The target, a polymerase nucleotidyl transferase domain-containing protein from Cyanophyceae: MAQLQTLMPILQEFRQELAKFYGNRLVKLILFGSQARGNANEDSDIDIMVVLKGPISPGDEVIRMADIATQLDLKYNTFISLIPIADEDFVHRQTPLMDNIRREGIVL

The starting antibody Fv: VH: EVQLVESGGGLVQPGRSLRLSCTASGFSLLKFRASWVRQAPGKGLEWVAEIKPKKNNYHTEYAESVKGRFTISRDDSKSIVYLQMNSLRTEDTALYYCTRGLYFFDAESETWVNIMDVWGKGTTVTVSS VL: DIQMTQSPSSVSASVGDRVTITCRASQSISTLLNWYQQKPGKAPKLLIYAASNLFSGVPSRFSGSGSGTDFTLTISSLQPEDFASYFCQQYYEYPLTFGGGTKVEME

Here is the predicted structure of the unmutated complex.
């Protein structure tokens, strides 16, 4: 099973690479899903919500982040799955997914 | 630059085979789906086949018109997508496009999105006696 | 298979016109519909995804709406570069299917 302790250095490297790319636009990264709950296995995705300033186009942001995520995935044999969200929506959006992430997510 | 380039088209007789190749450059295929879409002369677009990335065990899907005759495959280390076309028929005559498929989750609407955001220029297959 | 029916099959229009294209699915597909533009001799380009989301680099004069079975692509003020064919495409279930296309041509 993948362990959170093993993932944290990788996730900090990912945060650093995203911060270089996005600069001030990067508000926070939140680990969620099975890794955050502690029930992940070796084949589980690393689910990350990427909170960005301003209005976003989710498809564009996923494309922009794909190269950075792929580089880390090749280096560490992982699979990073990304969900971008605008900071205003993260704060105010009332959906089951957002409620779960606010409750169970681990800020990186 | 992000690019898909198809090759392998040509003129063939009915019942013969061709293999199309699609070379990706400027990005890694690893996280993306790949598809073939064809367009018969003067006609609309027809989805042909899709292959999912390694995460989804390279699962494939096919249009009914090509099942059992066509095989989509990929080699991520070479950044190539293939379409093996067997038992070709005249109705397979078309311009064949390779596409990059992006599959992502939109958190606002809680909806999965499946788009073909990059297309090649196509390669022409003509099946004629 | 889900049949996608586009109308009209063609429209003659002038620069500055508002153009509306419709797409109907043979069953409910929620919002799982994309719009593509294809200029003569070129590959299709994505315009709109998930019924209403504008893809990167697409001008704001393009908009999409609808859910369920009925979908609309609107060009609010037609420009010279918008003369092209337009295709809807569902991704609710395999096989993925396109509409028959709508050709927007100069009057």
């Amino acid at each position: 099973m993948a362990q959170l302790q093993t993932l944290m250095p990788i996730l900090q490297e990912f945060r650093q690479e995203l911060a270089k790319f996005y600069g001030n636009r990067l508000v926070k990264l939140i680990l969620f899903g099975s890794q955050a709950r502690g029930n992940a296995n070796e084949d589980s995705d690393i689910d990350i919500m990427v909170v960005l300033k301003g209005p976003i186009s989710p498809g564009d942001e996923v494309i922009r982040m794909a190269d950075i995520a792929t580089q880390l995935d090749l280096k560490y044999n992982t699979f990073i799955s990304l969900i971008p969200i605008a900071d205003e929506d993260f704060v105010h959006r009332q959906t089951p997914l957002m409620d779960n992430i606010r409750r169970e997510g681990i800020v990186l | 630059e992000v690019q898909l380039v198809e090759s392998g088209g040509g003129l063939v007789q009915p019942g013969r085979s061709l293999r199309l190749s699609c070379t990706a450059s400027g990005f890694s295929l690893l996280k993306f789906r790949a598809s073939w879409v064809r367009q018969a002369p003067g006609k609309g677009l027809e989805w042909v086949a899709e292959i999912k990335p390694k995460k989804n065990n390279y699962h494939t899907e096919y249009a009914e018109s090509v099942k059992g005759r066509f095989t989509i495959s990929r080699d991520d280390s070479k950044s190539i997508v293939y379409l093996q076309m067997n038992s070709l028929r005249t109705e397979d005559t078309a311009l064949y496009y390779c596409t990059r498929g992006l599959y992502f989750f939109d958190a606002e609407s809680e909806t999965w999105v499946n788009i073909m955001d990059v297309w090649g220029k196509g390669t022409t297959v003509t099946v004629s006696s | 298979d889900i049949q996608m029916t586009q109308s009209p099959s063609s429209v003659s229009a002038s620069v500055g016109d508002r153009v509306t294209i419709t797409c109907r699915a043979s069953q409910s597909i929620s919002t799982l519909l994309n719009w593509y533009q294809q200029k003569p001799g070129k590959a299709p380009k994505l315009l709109i995804y998930a019924a209403s989301n504008l893809f990167s680099g697409v001008p704001s004069r393009f908009s999409g709406s609808g859910s369920g079975t009925d979908f609309t692509l609107t060009i609010s003020s037609l420009q010279p570069e918008d003369f092209a064919s337009y295709f809807c495409q569902q991704y609710y279930e395999y096989p993925l299917t396109f509409g028959g296309g709508t050709k927007v041509e100069m009057e």

The site combined a helical stretch of the target, from Pro58 to Leu74, with strand residues around Phe79, the loop residue Asp45, and a patch between Asp89 and Leu97. CDR-H1 lay against the later part of the helical stretch, and CDR-H2 reached Asp45 and Phe79. CDR-H3 spanned the patch and the early helical turns, which it shared with VL.

Antibody residues carry a VH or VL label, and numbering runs sequentially along each chain. All structures and effects described here were computed by structure prediction, and none was measured.

## Step 1: VH p.Glu110Ile

VH Glu110, in CDR-H3, rested against target Thr95 and formed a hydrogen bond with it. Replacing it with isoleucine reduced predicted binding, and the starting design was retained. The variant could not be placed reliably on the target, so its contacts were uncertain. A hydrocarbon side chain cannot form the glutamate's hydrogen bond, which may account for the loss.

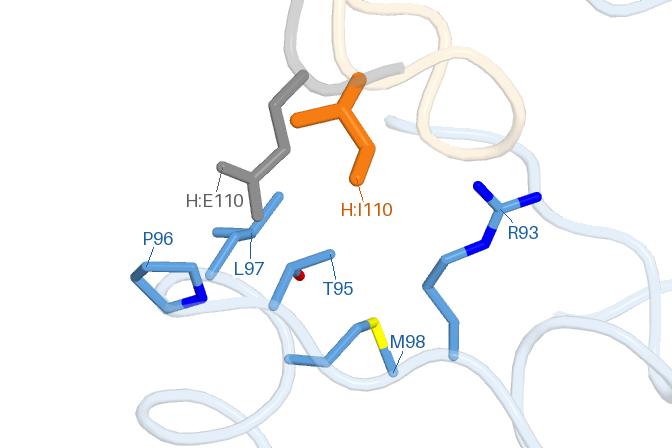
VH p.Glu110Ile beside target Arg93, Thr95, Pro96 and Leu97, with the old side chain in gray, the new one in orange and target residues in blue. Throughout, dashed lines are the polar contacts of just the one model drawn; the discussion ignores those that don't recur across predictions.

## Step 2: VH p.Lys31Arg

In CDR-H1, VH Lys31 touched target Ala69 and Thr70, formed a salt bridge with Asp73 and donated a hydrogen bond to the backbone of Ile80. With arginine here, predicted binding was improved, and the mutation was carried forward. VH Arg31 preserved both polar interactions while lying against target Ala66 and Thr70. Its longer reach and broad guanidinium group probably made it better suited to linking helix and strand.

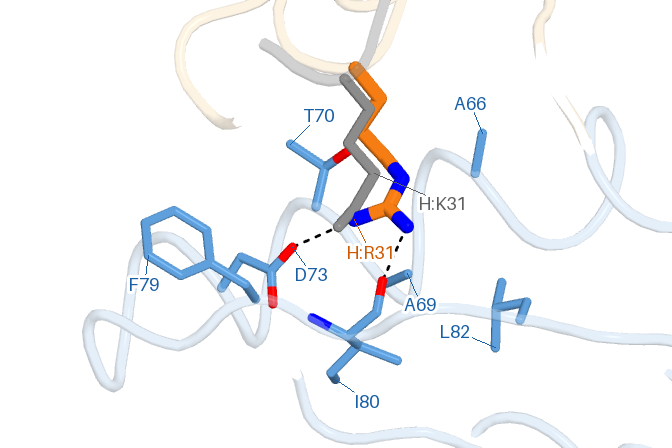
VH p.Lys31Arg among target Ala66, Ala69, Thr70, Asp73 and Ile80.

## Step 3: VH p.Glu110Arg

This mutation reversed the charge of VH Glu110, the hydrogen-bonding partner of target Thr95. Predicted binding was greatly reduced relative to the best design so far, so glutamate stayed. No dependable arrangement of the complex emerged. Arginine cannot stand in for a carboxylate as a hydrogen-bond acceptor, and repulsion from nearby target Arg93 may have added to the cost.

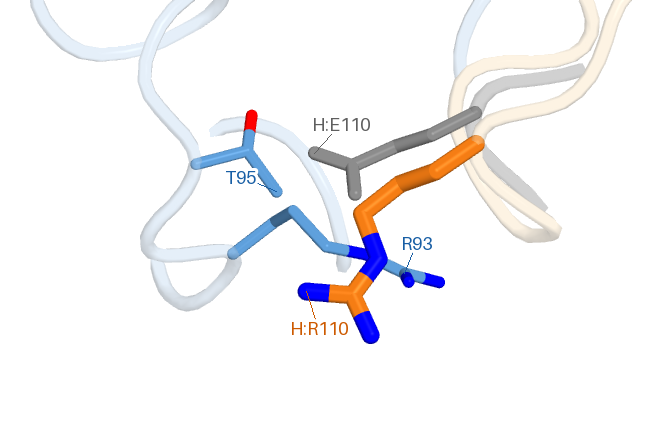
VH p.Glu110Arg with target Arg93 and Thr95.

## Step 4: VH p.Glu108Leu

VH Glu108, in CDR-H3, lay against target Asp89, bringing two negative charges together, while its backbone formed a hydrogen bond with target Arg93. Leucine improved predicted binding and was adopted. The backbone bond persisted, and the new side chain contacted both Asp89 and Arg93. The likely benefit was relief of charge repulsion by a residue still large enough to cover this surface.

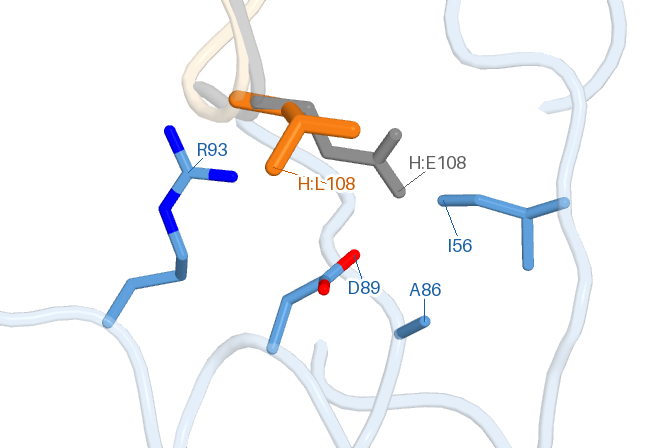
VH p.Glu108Leu near target Asp89 and Arg93.

## Step 5: VH p.Lys55Ser

VH Lys55, in CDR-H2, touched target Phe79 and Asp45 and made a salt bridge with the latter. When it was shortened to serine, predicted binding was reduced, and the mutation was set aside. VH Ser55 still met Phe79 but no longer reached Asp45, suggesting that the lysine's value lay in delivering a positive charge to that acidic loop residue.

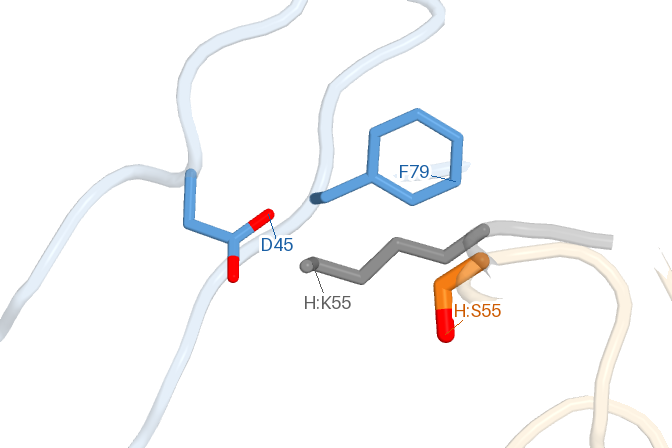
VH p.Lys55Ser with target Asp45 and Phe79.

## Step 6: VH p.Thr111Leu

VH Thr111 belonged to CDR-H3 but had no consistent contact with the target. The leucine variant showed improved predicted binding and became the best design so far. VH Leu111 likewise had no regular partner on the target, so the contacts did not explain the gain. An effect on the loop's conformation was one possibility.

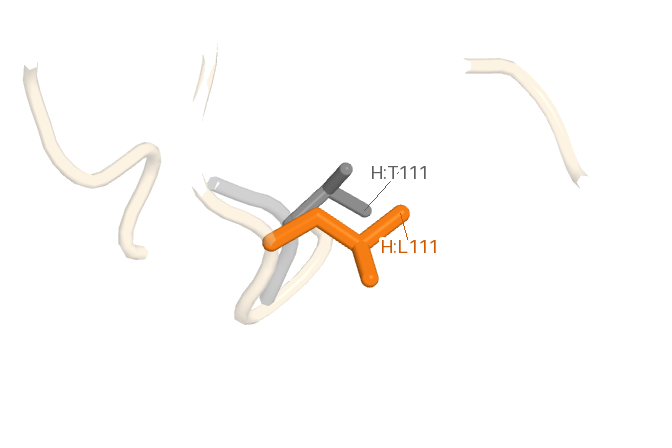
VH p.Thr111Leu, with no target residue near enough to be drawn.

## Step 7: VH p.Phe104Ser

The ring of VH Phe104, in CDR-H3, covered target Pro58, Gly59 and Val62. Exchanging it for serine left predicted binding essentially unchanged, and phenylalanine was kept.

Serine touched only Val62. Elsewhere, VH Arg31 gained a hydrogen bond to target Thr70, VH Phe32 met Ile63 and VH Ile115 met Gly59, while VH Leu102 lost contact with Gly59 and VL Ser56 no longer rested on Asp60. This redistribution may have compensated for the missing ring.

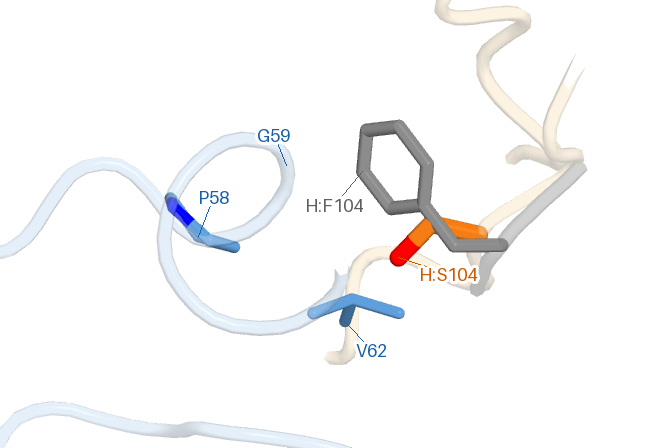
VH p.Phe104Ser at target Pro58, Gly59 and Val62.

## Step 8: VH p.Phe105Leu

The neighboring VH Phe105 made hydrophobic contacts with target Ile83 and Leu97. Predicted binding was about the same with leucine, which was not taken forward. The smaller side chain only grazed those two residues. Meanwhile, VH Ala107 gained a contact with target Ile85, and VH Arg31 traded its packing against Thr70 for a hydrogen bond. These adjustments perhaps offset the looser fit.

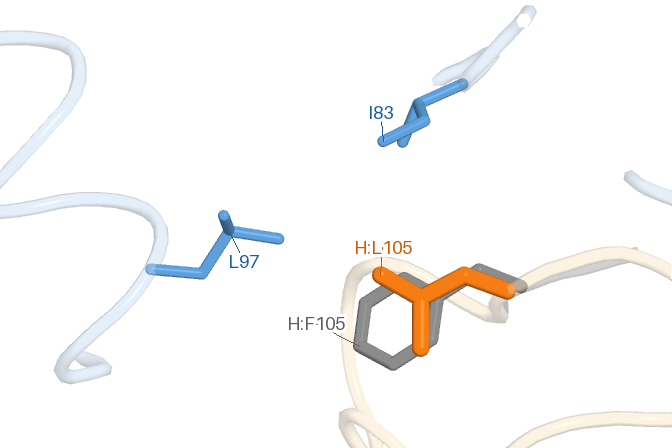
VH p.Phe105Leu beside target Ile83 and Leu97.

## Step 9: VL p.Phe55Arg

VL Phe55, in CDR-L2, lay against target Ile63. Arginine brought no appreciable change in predicted binding, so phenylalanine remained. VL Arg55 formed a salt bridge with target Asp60 in place of the Ile63 contact, and VL Ser56 lost its packing against Asp60. The new ion pair appeared to be worth roughly as much as the contacts given up.

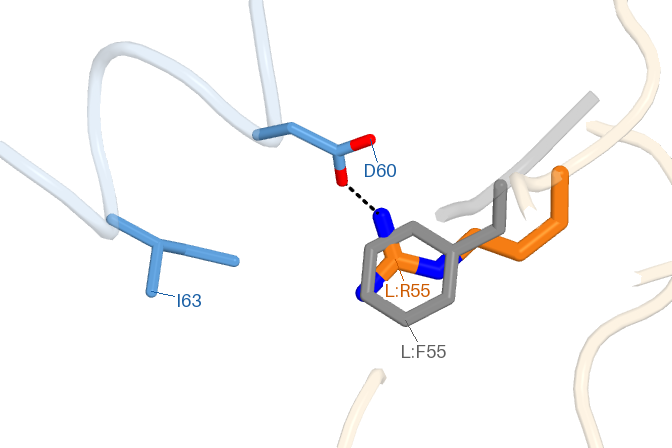
VL p.Phe55Arg with target Asp60 and Ile63.

## Step 10: VH p.Arg31Lys

VH Arg31, which contacted target Ala66 and Thr70 and bonded to Asp73 and the Ile80 backbone, was returned to lysine. The reversal reduced predicted binding, and arginine was retained. Lysine made the same salt bridge and hydrogen bond but rested only on Ala69. Together with step 2, this suggested that arginine's shape and fit along the helix added something beyond its charge.

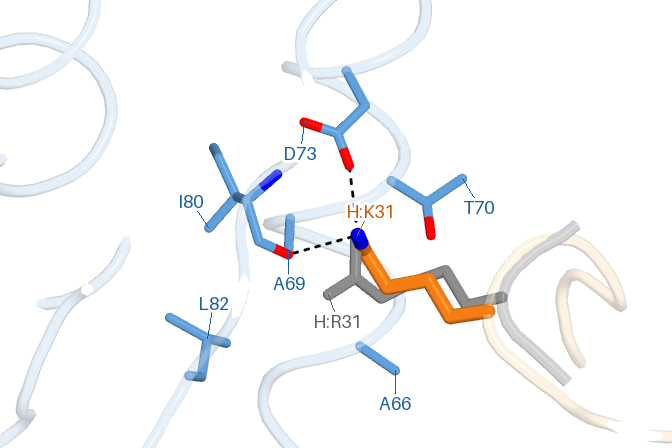
VH p.Arg31Lys among target Ala66, Ala69, Thr70, Asp73 and Ile80.

## Step 11: VH p.Leu30Asp

VH Leu30, in CDR-H1, touched target Thr70 and Leu74 on successive helical turns. After mutation to aspartate, predicted binding was effectively unchanged, and the design kept leucine. VH Asp30 maintained contact with Thr70 but not Leu74. The hydrophobic pairing of the two leucines therefore seemed to contribute little.

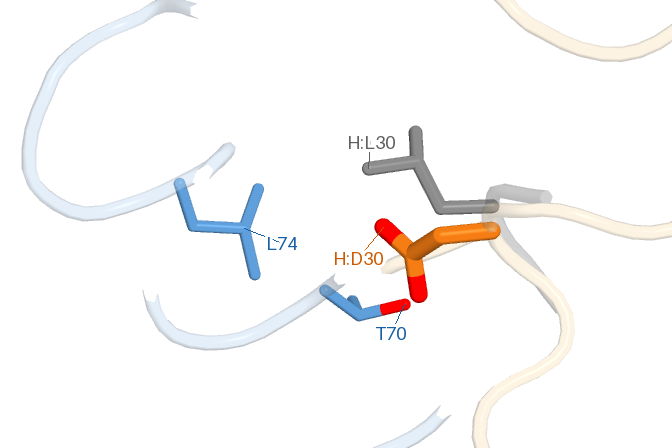
VH p.Leu30Asp next to target Thr70 and Leu74.

## Step 12: VH p.Ile115Met

VH Ile115, in CDR-H3, made no persistent contact with the target. Predicted binding was improved by methionine, which joined the best design so far. VH Met115 reached target Gly59. Glycine leaves the helix backbone exposed, and a long, flexible side chain could plausibly settle there more easily than branched isoleucine.

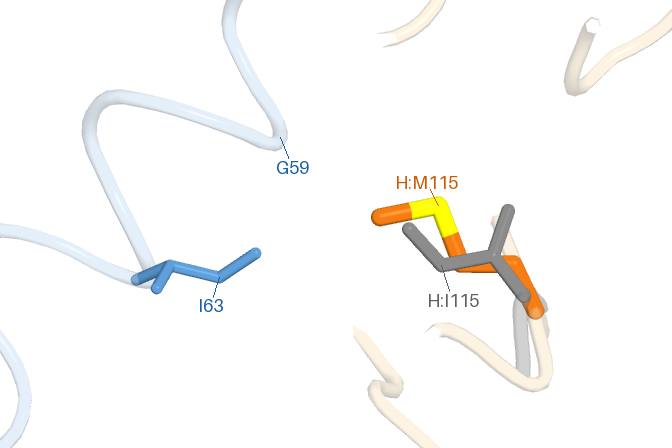
VH p.Ile115Met near target Gly59 and Ile63.

## Step 13: VH p.Glu110Trp

At this stage VH Glu110 formed its hydrogen bond with target Thr95 and lay against Leu97. Tryptophan sharply reduced predicted binding and was rejected. Its ring contacted target Pro96 and Leu97, but the hydrogen bond was gone. Aliphatic, basic and aromatic replacements had now all fared poorly, pointing to a specific polar role for glutamate that added bulk could not fill.

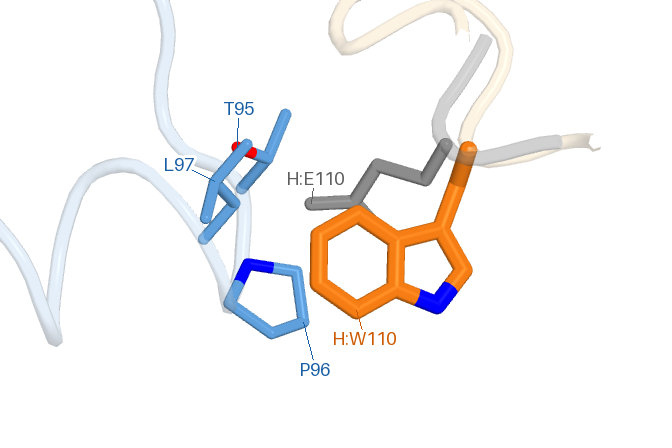
VH p.Glu110Trp with target Thr95, Pro96 and Leu97.

## Step 14: VH p.Leu102Gln

VH Leu102, in CDR-H3, sat on a nonpolar surface formed by target Gly59, Val62 and Ile63. With glutamine, predicted binding was greatly reduced, so leucine stayed. VH Gln102 still touched Val62 and Ile63 and even formed a hydrogen bond with the Gly59 backbone. That bond probably failed to repay the cost of removing an amide from water and placing it among hydrophobic groups.

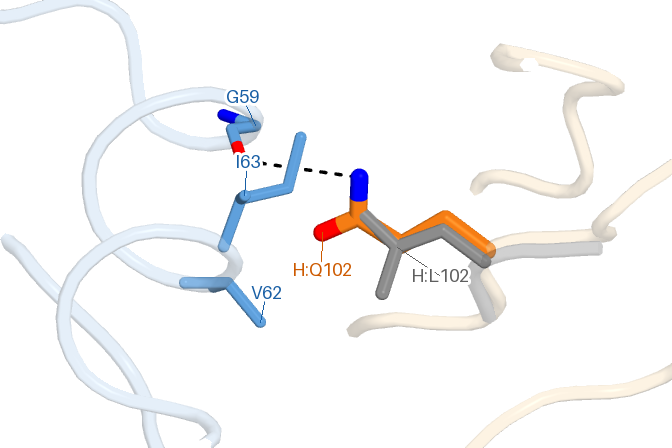
VH p.Leu102Gln at target Gly59, Val62 and Ile63.

## Step 15: Four VH mutations

This step combined VH p.Pro53Leu in CDR-H2 with VH p.Leu102Val, p.Tyr103Arg and p.Trp112Gly in CDR-H3. Of the original residues, only VH Leu102 consistently touched the target, at Gly59, Val62 and Ile63. Together the mutations improved predicted binding, and all four were carried forward.

VH Leu53 now lay against target Phe79, VH Val102 touched only Ile63, and VH Arg103 and Gly112 had no regular target partners. New contacts also appeared between VH Asp117 and target Ile63, VL Tyr49 and Gly59, and VL Phe55 and Asp60. Added hydrophobic contact at the strand or closer seating on the helix could have helped, but no single mutation could be credited.

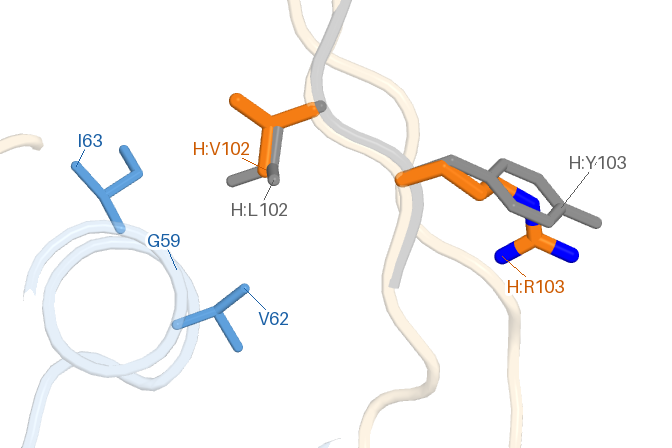
VH p.Leu102Val and p.Tyr103Arg with target Gly59, Val62 and Ile63.

## Step 16: VH p.Val102Phe

VH Val102, in contact with target Ile63, was enlarged to phenylalanine. A large reduction in predicted binding followed, and valine was kept. The ring reached both Val62 and Ile63, but VH Phe32 lost contact with target Ala66, as did VL Phe55 with Asp60. Although suitably nonpolar, phenylalanine was probably too bulky to let the surrounding loops sit closely.

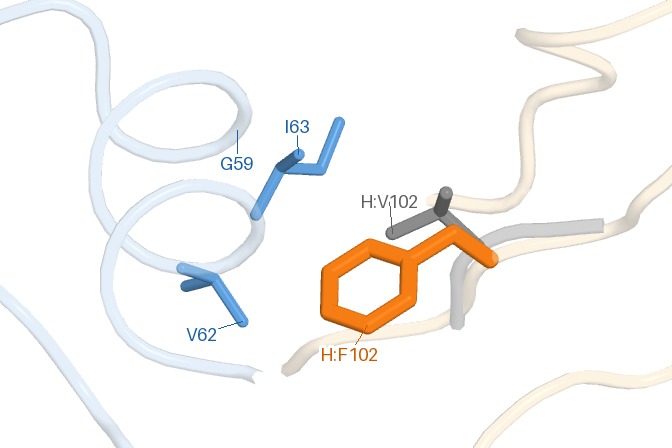
VH p.Val102Phe beside target Gly59, Val62 and Ile63.

## Step 17: VL p.Asn53Met

VL Asn53, in CDR-L2, made only glancing contact with target Pro58. Methionine left predicted binding practically unchanged and was not adopted. It brushed target Ile56, Ser57 and Pro58, while VL Ser56 gained a hydrogen bond to Asp60. Such light contacts at the rim were presumably too marginal to matter.

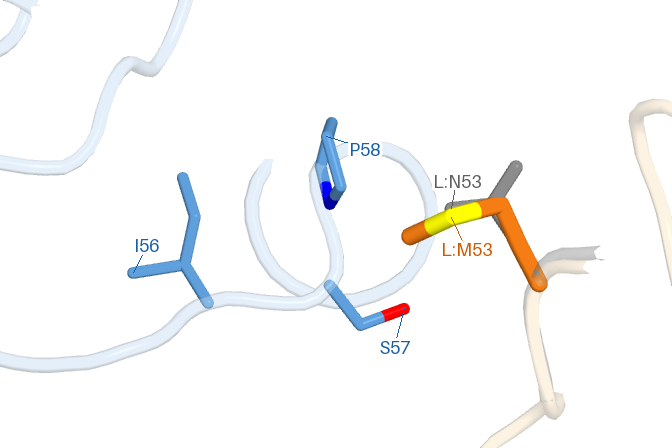
VL p.Asn53Met near target Ile56, Ser57 and Pro58.

## The resulting design and its interface

The best design overall came from step 15: VH: EVQLVESGGGLVQPGRSLRLSCTASGFSLLRFRASWVRQAPGKGLEWVAEIKLKKNNYHTEYAESVKGRFTISRDDSKSIVYLQMNSLRTEDTALYYCTRGVRFFDALSELGVNMMDVWGKGTTVTVSS VL: DIQMTQSPSSVSASVGDRVTITCRASQSISTLLNWYQQKPGKAPKLLIYAASNLFSGVPSRFSGSGSGTDFTLTISSLQPEDFASYFCQQYYEYPLTFGGGTKVEME

It carried VH p.Lys31Arg, p.Pro53Leu, p.Leu102Val, p.Tyr103Arg, p.Glu108Leu, p.Thr111Leu, p.Trp112Gly and p.Ile115Met, with VL unaltered. Predicted binding was greatly improved over the start, and the interface was modelled with confidence.

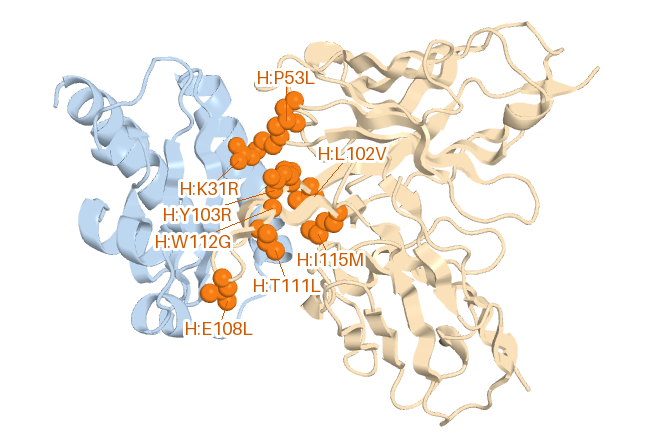
The whole final complex, with the target in pale blue, the antibody in pale orange and side chains that differ from the start as orange spheres.

The predictions favored three polar anchors: VH Arg31 for target Asp73 and the Ile80 backbone, VH Lys55 for Asp45, and VH Glu110 for Thr95 and, in the final model, the Leu97 backbone. Elsewhere they favored nonpolar side chains of fitting size, namely leucine or valine at VH 102 against target Ile63, methionine at VH 115 over Gly59, and leucine at VH 108 beside Asp89. VH Leu111 was preferred without a steady contact, while VH Leu53 on target Phe79 was supported only as part of a group.

VH 30, 104 and 105 and VL 53 and 55 each tolerated the one replacement tried. VL Tyr49 and Ser56 supplied hydrogen bonds near the start of the target helix but were never varied. The predictions argued against replacing VH Glu110, giving up the long basic side chain at VH 55, facing target Asp89 with an acid, or putting a polar amide or a bulky ring at VH 102.